The target is FAD assembly factor SdhE from Pseudomonadota.

Target sequence: MNEQQRIRRERLRWHCRRALLELDIVFQRFWAQVGDELDDATAATMERLLEMEDHDLWELVSGRSATDDPDIKGLVERLRGLSATVGRN

Starting minibinder: NPYDGLSKEKLLEAALPVLALIMKYLYPDEYEEYVSGVGYEPVQKRYMAKIKNLVKSSDETLNLIVDMLKEEVPEEAAEMFYLIIKAMKALQ

Computed backbone of the complex, before any changes:
């Protein structure tokens, strides 16, 4: 991971700090899964997703709303998998 | 519930340390700002916002959050936090 990617990753981690604890948990799991392997397409999609307000973001991540944006849709499907318990519903 | 009947002030005094412990596991950098005093007030405001949002959340949402927490933090901390939030919801 080069320095530009490291700076971008840290900025994204900063913006994952939300007022909803449920979002904090999902994003912590995302960063644990990603490790050092954040590709540019995912980073760009994350930057757009994190512009959403917390409650709208949680509605999307929890499956109570949907999006027509194919890039956000793919990322949200990944995040929805992280919002489940270990036992997978 | 051992927290039932406590004042809002007492419940907040109990909730903040437990949430700080939870945040130590989730976001340790933010936790270090809190305990070191360097970023105490901004971090405390973020923790207070989390508590406020949890108190306003549905019981279904709270149960989901507690189930998720038990995978990331000590079960006792998640259970204690749950009981405090339930007591705070009862005051609403």
């Amino acid at each position: 991971m080069n320095e530009q990617q490291r700076i971008r990753r840290e900025r994204l981690r900063w913006h994952c700090r939300r007022a909803l604890l449920e979002l904090d948990i999902v994003f912590q799991r995302f960063w644990a899964q990603v490790g050092d392997e954040l590709d540019d397409a995912t980073a760009a999609t994350m930057e757009r997703l994190l512009e959403m307000e917390d409650h709208d973001l949680w509605e999307l991540v929890s499956g109570r709303s949907a999006t027509d944006d194919p890039d956000i849709k793919g990322l949200v499907e990944r995040l929805r998998g992280l919002s489940a318990t270990v036992g997978r519903n | 519930n051992p927290y039932d009947g406590l004042s809002k002030e007492k419940l907040l005094e109990a909730a903040l340390p437990v949430l700080a412990l939870i945040m130590k596991y989730l976001y340790p950098d933010e936790y270090e700002e809190y305990v070191s005093g360097v970023g105490y007030e901004p971090v405390q405001k973020r923790y207070m916002a989390k508590i406020k949002n949890l108190v306003k959340s549905s019981d279904e949402t709270l149960n989901l959050i507690v189930d998720m927490l038990k995978e990331e933090v000590p079960e006792e901390a998640a259970e204690m936090f749950y009981l405090i939030i339930k007591a705070m919801k009862a005051l609403q």

All structures and binding effects here are computed, so read them as predictions rather than measurements.

## Step 1: p.Leu26Ile

Consider p.Leu26Ile, which is predicted to improve binding. In binder helix 1, Leu26 rests against target Ile25, while isoleucine also reaches target Asp24 and Gln28. Next door, binder Tyr27 trades its contact with Asp24 for a hydrogen bond to the backbone of target Arg13. Branching nearer the backbone may fit these particular surroundings better. This variant becomes the reference, the best design so far, on which the next change is made.

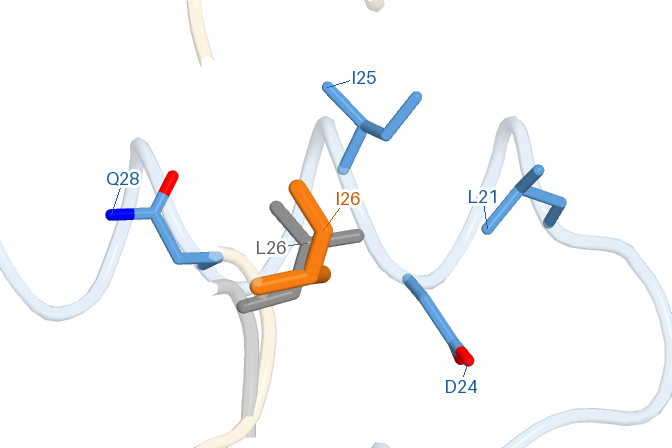
Close-up of p.Leu26Ile, with the old side chain gray, the new one orange, and target Leu21, Asp24, Ile25 and Gln28 blue. In every panel, a dashed line is a polar contact in that particular model; the discussion ignores those that don't recur across predictions.

## Step 2: p.Glu72Arg

With p.Glu72Arg, the binder is expected to bind about as strongly as the reference. This helix 4 position loses its salt bridge to target Arg29 and hydrogen-bonds to target Gln28 instead, while binder Asp29 pairs with target Arg17. The gains may offset the loss, and the reference stays.

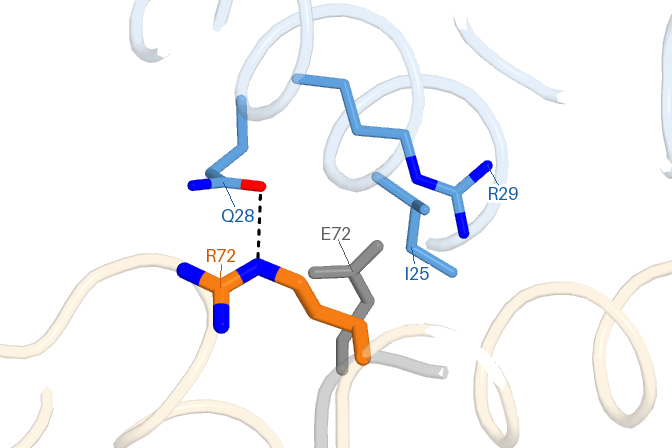
Binder p.Glu72Arg beside target Ile25, Gln28 and Arg29.

## Step 3: p.Pro2Lys

Introducing p.Pro2Lys keeps predicted affinity about level. Neither residue makes lasting contact with the target from this N-terminal loop, which probably explains the result. Pro2 stays.

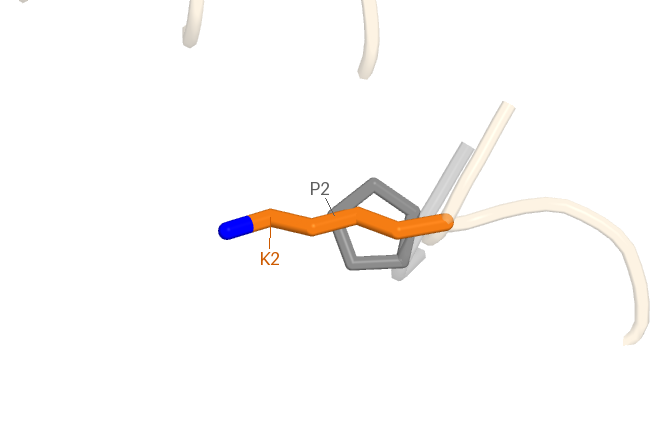
Binder p.Pro2Lys, with no target residue near enough to draw.

## Step 4: p.Asp67Asn

If p.Asp67Asn is introduced, the predicted verdict is no real change. Both side chains only graze target Thr85 from helix 4, so the charge seems unimportant. Asp67 is retained.

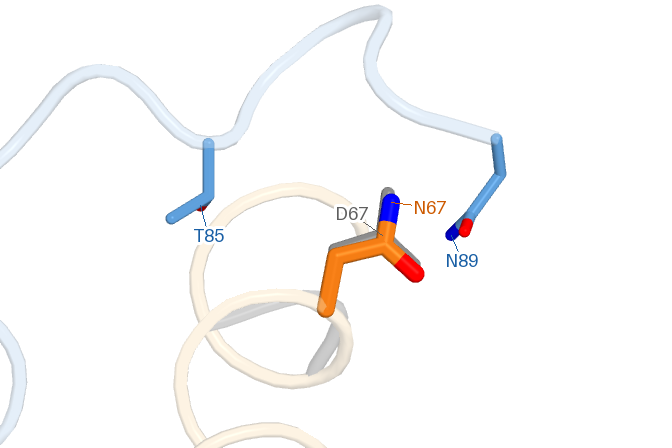
Binder p.Asp67Asn near target Thr85 and Asn89.

## Step 5: p.Val35Lys

Next is p.Val35Lys. Computed verdict: neutral. Neither valine nor lysine engages the target steadily from this helix 2 site, so the added charge apparently finds no partner. The change is dropped.

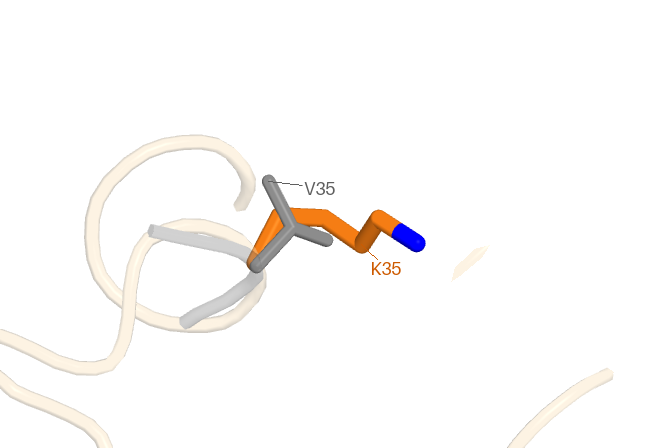
Binder p.Val35Lys, with no target residue within drawing range.

## Step 6: p.Glu33Lys

For p.Glu33Lys, the call on predicted binding is neutral. Reversing this helix 2 charge breaks a salt bridge to target Arg17 and leaves lysine without a steady partner. Binder Asp29 picks up Arg17, possibly compensating. The reference keeps Glu33.

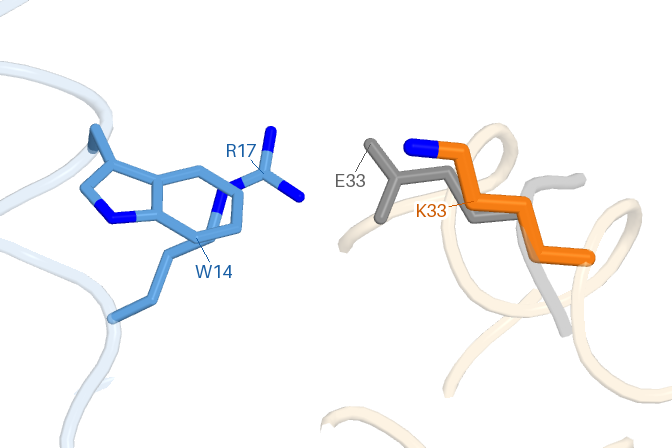
Binder p.Glu33Lys with target Trp14 and Arg17.

## Step 7: p.Thr61His + p.Ile65Val

Consider p.Thr61His + p.Ile65Val, which together improve modelled binding. In helix 4, Thr61 only brushes target Glu22 and Arg64, whereas histidine hydrogen-bonds to Glu22 and lies against both it and target Trp58. One turn along, the smaller valine preserves isoleucine's contacts with target Leu21 and Glu22. Binder helix 3 also gains packing against target Arg17, Ala19 and Asp24.

A ring that offers both a hydrogen bond and a flat surface plausibly suits an acid beside a tryptophan, but neither change is tested alone, so the credit belongs to the pair. Both enter the reference.

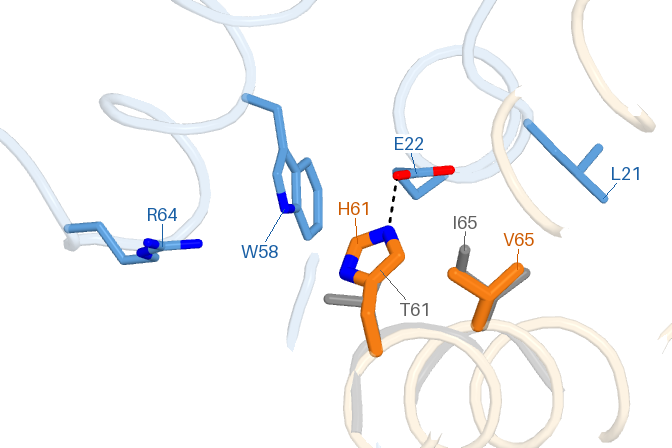
Binder p.Thr61His + p.Ile65Val with target Leu21, Glu22, Trp58 and Arg64.

## Step 8: p.Asp67Asn

Evaluated on the updated design, p.Asp67Asn is predicted to bind about as well as the reference. Contact with target Thr85 remains marginal for acid and amide alike, and Asp67 stays.

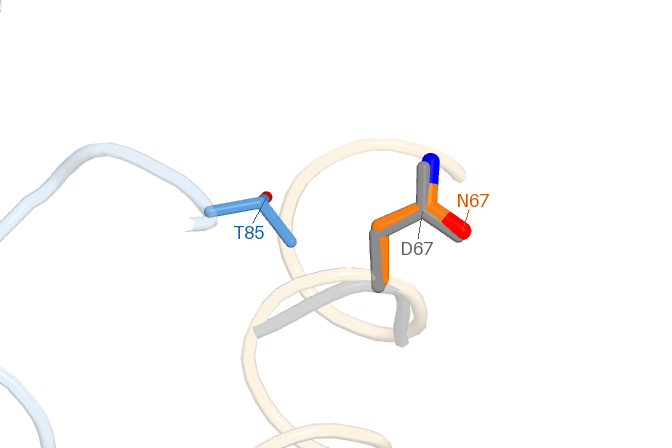
Binder p.Asp67Asn next to target Thr85.

## Step 9: p.Tyr27Asp

Introducing p.Tyr27Asp raises predicted affinity. In the loop after helix 1, tyrosine leans on target Arg17 and hydrogen-bonds to the backbone of target Arg13. Aspartate replaces these contacts with a salt bridge to Arg17, while binder Glu30 loses its own bridge to that residue. Binder Met23 gains contact with target Asp24, and binder Ile26 lets go of target Gln28.

An acid here seems well placed for Arg17, enough to outweigh sitting near the negative charge of target Asp24. Asp27 is carried forward.

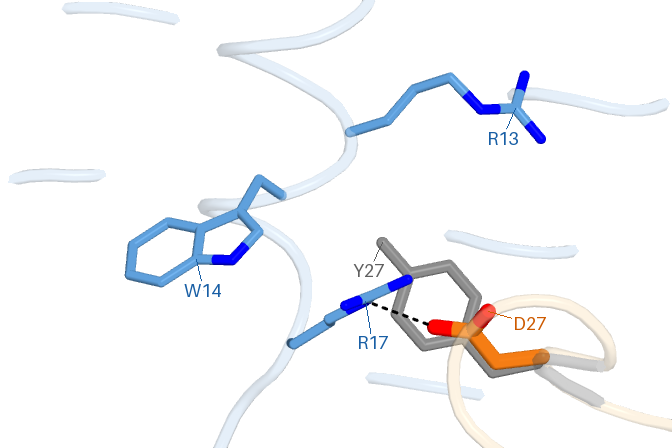
Binder p.Tyr27Asp with target Arg13, Trp14 and Arg17.

## Step 10: p.Asp27Glu + p.Leu69Tyr

If p.Asp27Glu + p.Leu69Tyr is introduced, expect essentially no change in binding. Glutamate keeps the bridge to target Arg17 without the close approach to target Asp24. In helix 4, tyrosine covers target Leu21 and Ile25 as leucine does. Any relief from repulsion may be cancelled by losses elsewhere, including the bridge from binder Glu71 to target Arg29. Neither change is kept.

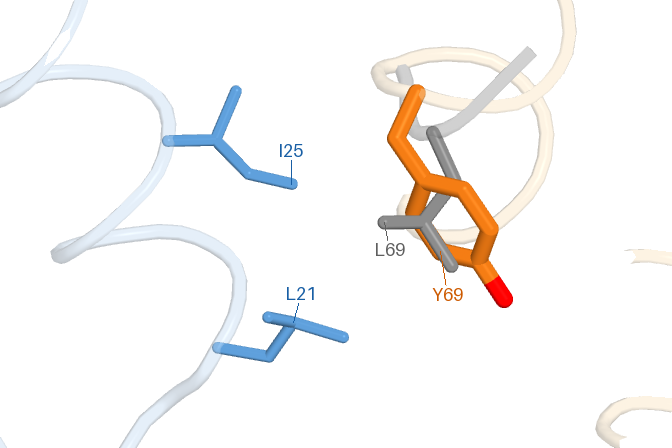
Binder p.Leu69Tyr against target Leu21 and Ile25.

## Step 11: p.Glu72Tyr

Take p.Glu72Tyr. Predicted verdict: neutral. Tyrosine exchanges the salt bridge to target Arg29 for a hydrogen bond and extends its packing to target Ile25 and Gln28. Binder Met68 loses its backbone hydrogen bond to Arg29. Broader packing appears to balance the polar losses, and Glu72 remains.

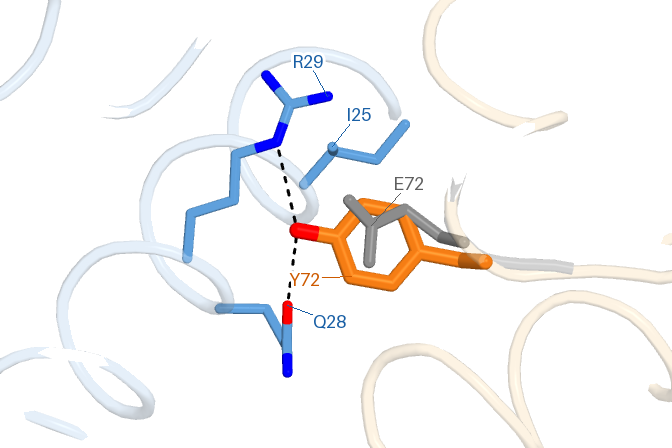
Binder p.Glu72Tyr alongside target Ile25, Gln28 and Arg29.

## Step 12: p.Glu33Gln

When p.Glu33Gln is evaluated, the computed call is neutral. The uncharged amide cannot form glutamate's salt bridge and hardly reaches target Arg17. That bridge looks dispensable, perhaps because other binder acids can serve the same arginine. The reference is unchanged.

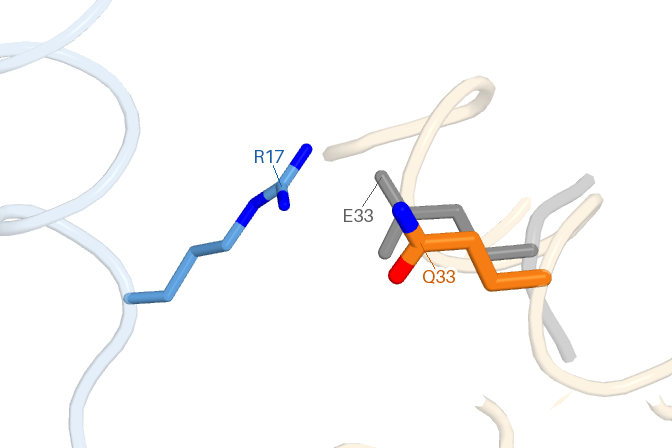
Binder p.Glu33Gln near target Arg17.

## Step 13: p.Glu33Tyr

Consider p.Glu33Tyr, which tends to leave predicted binding alone. Tyrosine also gives up the salt bridge and only skims target Arg17. With a base, an amide and an aromatic ring all tolerated, position 33 seems to contribute little. Glu33 stays.

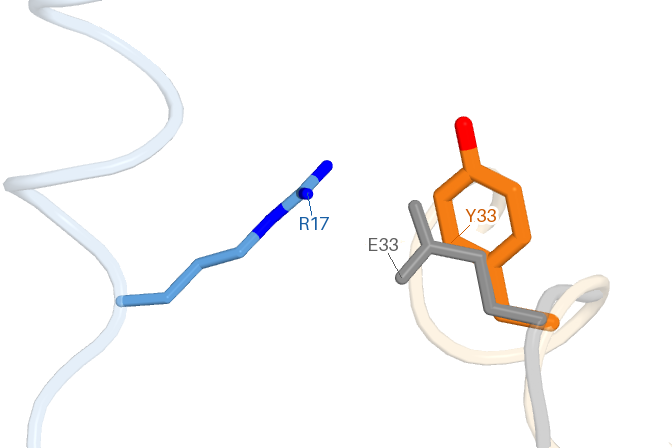
Binder p.Glu33Tyr near target Arg17.

## Step 14: p.His61Arg + p.Glu72Ile

With p.His61Arg + p.Glu72Ile, modelled binding is about as strong as the reference's. Arginine turns the hydrogen bond to target Glu22 into a salt bridge and still lies against target Trp58. Isoleucine forfeits the bridge to target Arg29 and makes only glancing contacts. The effects could cancel or both be small, and the pair is not adopted.

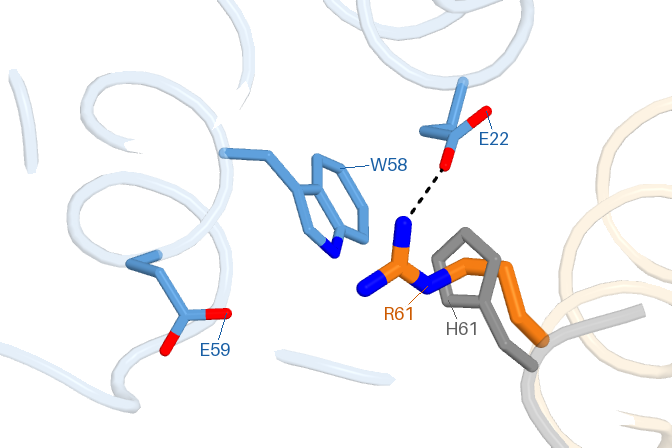
Binder p.His61Arg with target Glu22, Trp58 and Glu59.

## Step 15: p.Leu69Ala

Introducing p.Leu69Ala roughly preserves predicted affinity. Alanine loses leucine's packing against target Leu21 and scarcely meets target Ile25. Binder Glu72 gains a salt bridge to target Arg88, though the contacts do not clearly explain why shedding hydrophobic surface costs so little. Leu69 is retained.

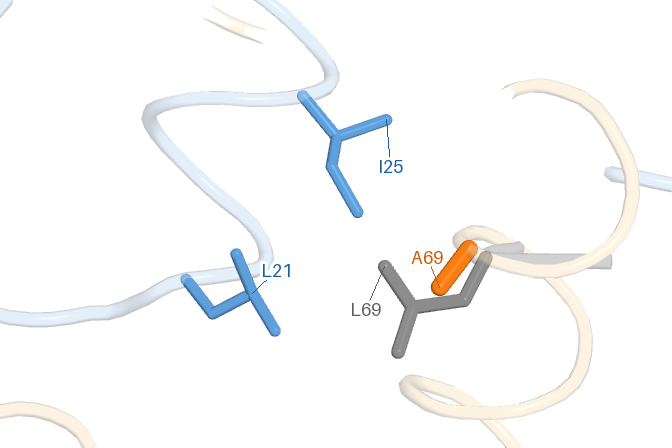
Binder p.Leu69Ala beside target Leu21 and Ile25.

## Step 16: p.Ile26Leu + p.Glu72Asp

If p.Ile26Leu + p.Glu72Asp is introduced, the forecast for binding is no clear change. Leucine holds on to target Ile25 but contacts target Gln28 in place of Asp24. The shorter acid still bridges to target Arg29 and adds a hydrogen bond to Gln28. Given step 1, either Asp72 compensates or isoleucine's advantage depends on its surroundings. The reference stands.

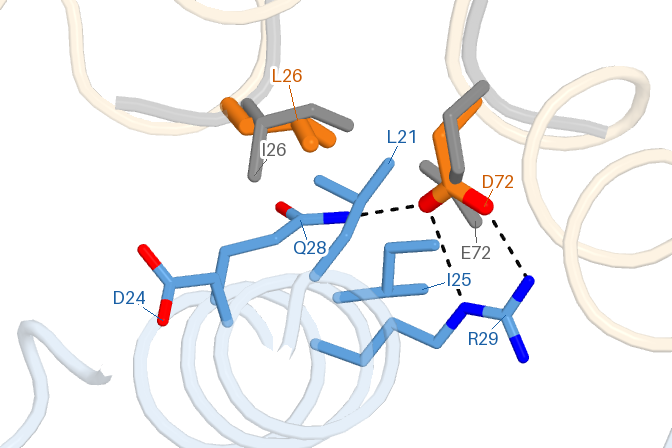
Binder p.Ile26Leu + p.Glu72Asp with target Leu21, Asp24, Ile25, Gln28 and Arg29.

## Step 17: p.Val65His + p.Met68Leu

Take p.Val65His + p.Met68Leu. Predicted verdict: a loss. In helix 4, histidine gains a hydrogen bond to target Glu22 but loses valine's contact with target Leu21. Met68 spans target Glu22, Ile25, Trp58, Ser83 and Thr85, with a backbone hydrogen bond to target Arg29, whereas the shorter, branched leucine retains only Thr85. Binder His61 also comes away from Trp58. Lost packing is the likely cause, though neither change can be blamed individually. Both are discarded.

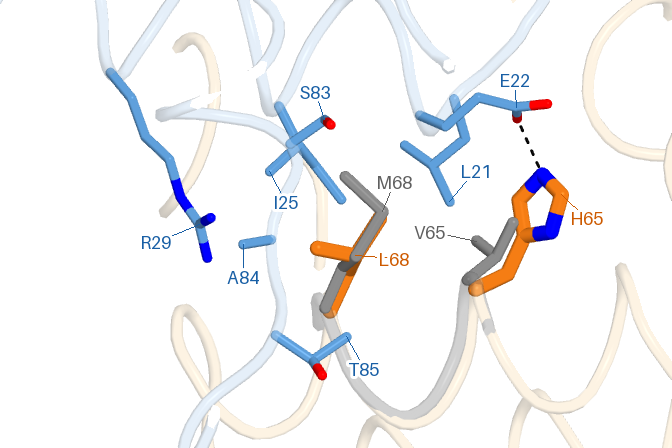
Binder p.Val65His + p.Met68Leu with target Leu21, Glu22, Ile25, Arg29, Ser83 and Thr85.

## What SdhE wants from a binder

The best design in the series is the reference from step 9, carrying p.Leu26Ile + p.Tyr27Asp + p.Thr61His + p.Ile65Val. It is predicted to bind far better than the start, and its interface is modelled with confidence.

Final sequence: NPYDGLSKEKLLEAALPVLALIMKYIDPDEYEEYVSGVGYEPVQKRYMAKIKNLVKSSDEHLNLVVDMLKEEVPEEAAEMFYLIIKAMKALQ

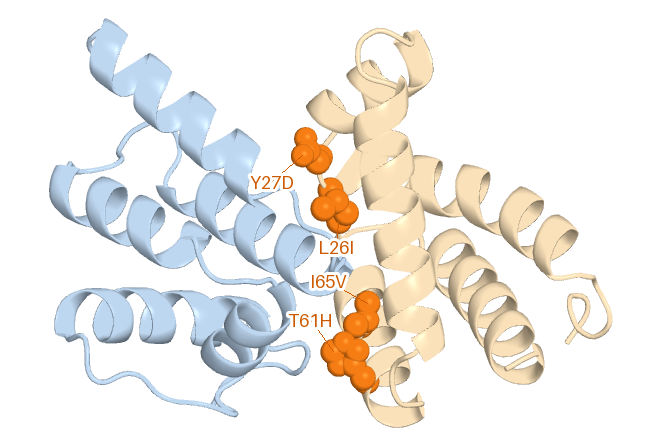
The final complex, with the target pale blue, the binder pale orange and side chains that differ from the start as orange spheres.

The predictions favor hydrophobic packing around target Leu21 and Ile25, flanked by polar partners for the target's charges. On the binder, that means isoleucine at 26 (leucine is tolerated alongside Asp72), a compact nonpolar residue such as valine at 65, and a long, flexible methionine at 68. They also favor an acid at 27 facing target Arg17, and a residue such as histidine at 61 that can bond to target Glu22 while lying against Trp58. Binder Lys50 and Asn53 hold the backbone of the target loop at Arg18 and Ala19, and Lys50 pairs with target Asp24, although neither position is varied.

Binder positions 33, 69 and 72 tolerate quite different side chains despite contacting the target, and the changes at 2, 35 and 67 bring no predicted benefit. The combination to avoid is histidine at 65 with leucine at 68, which gives up broad packing across the target's surface.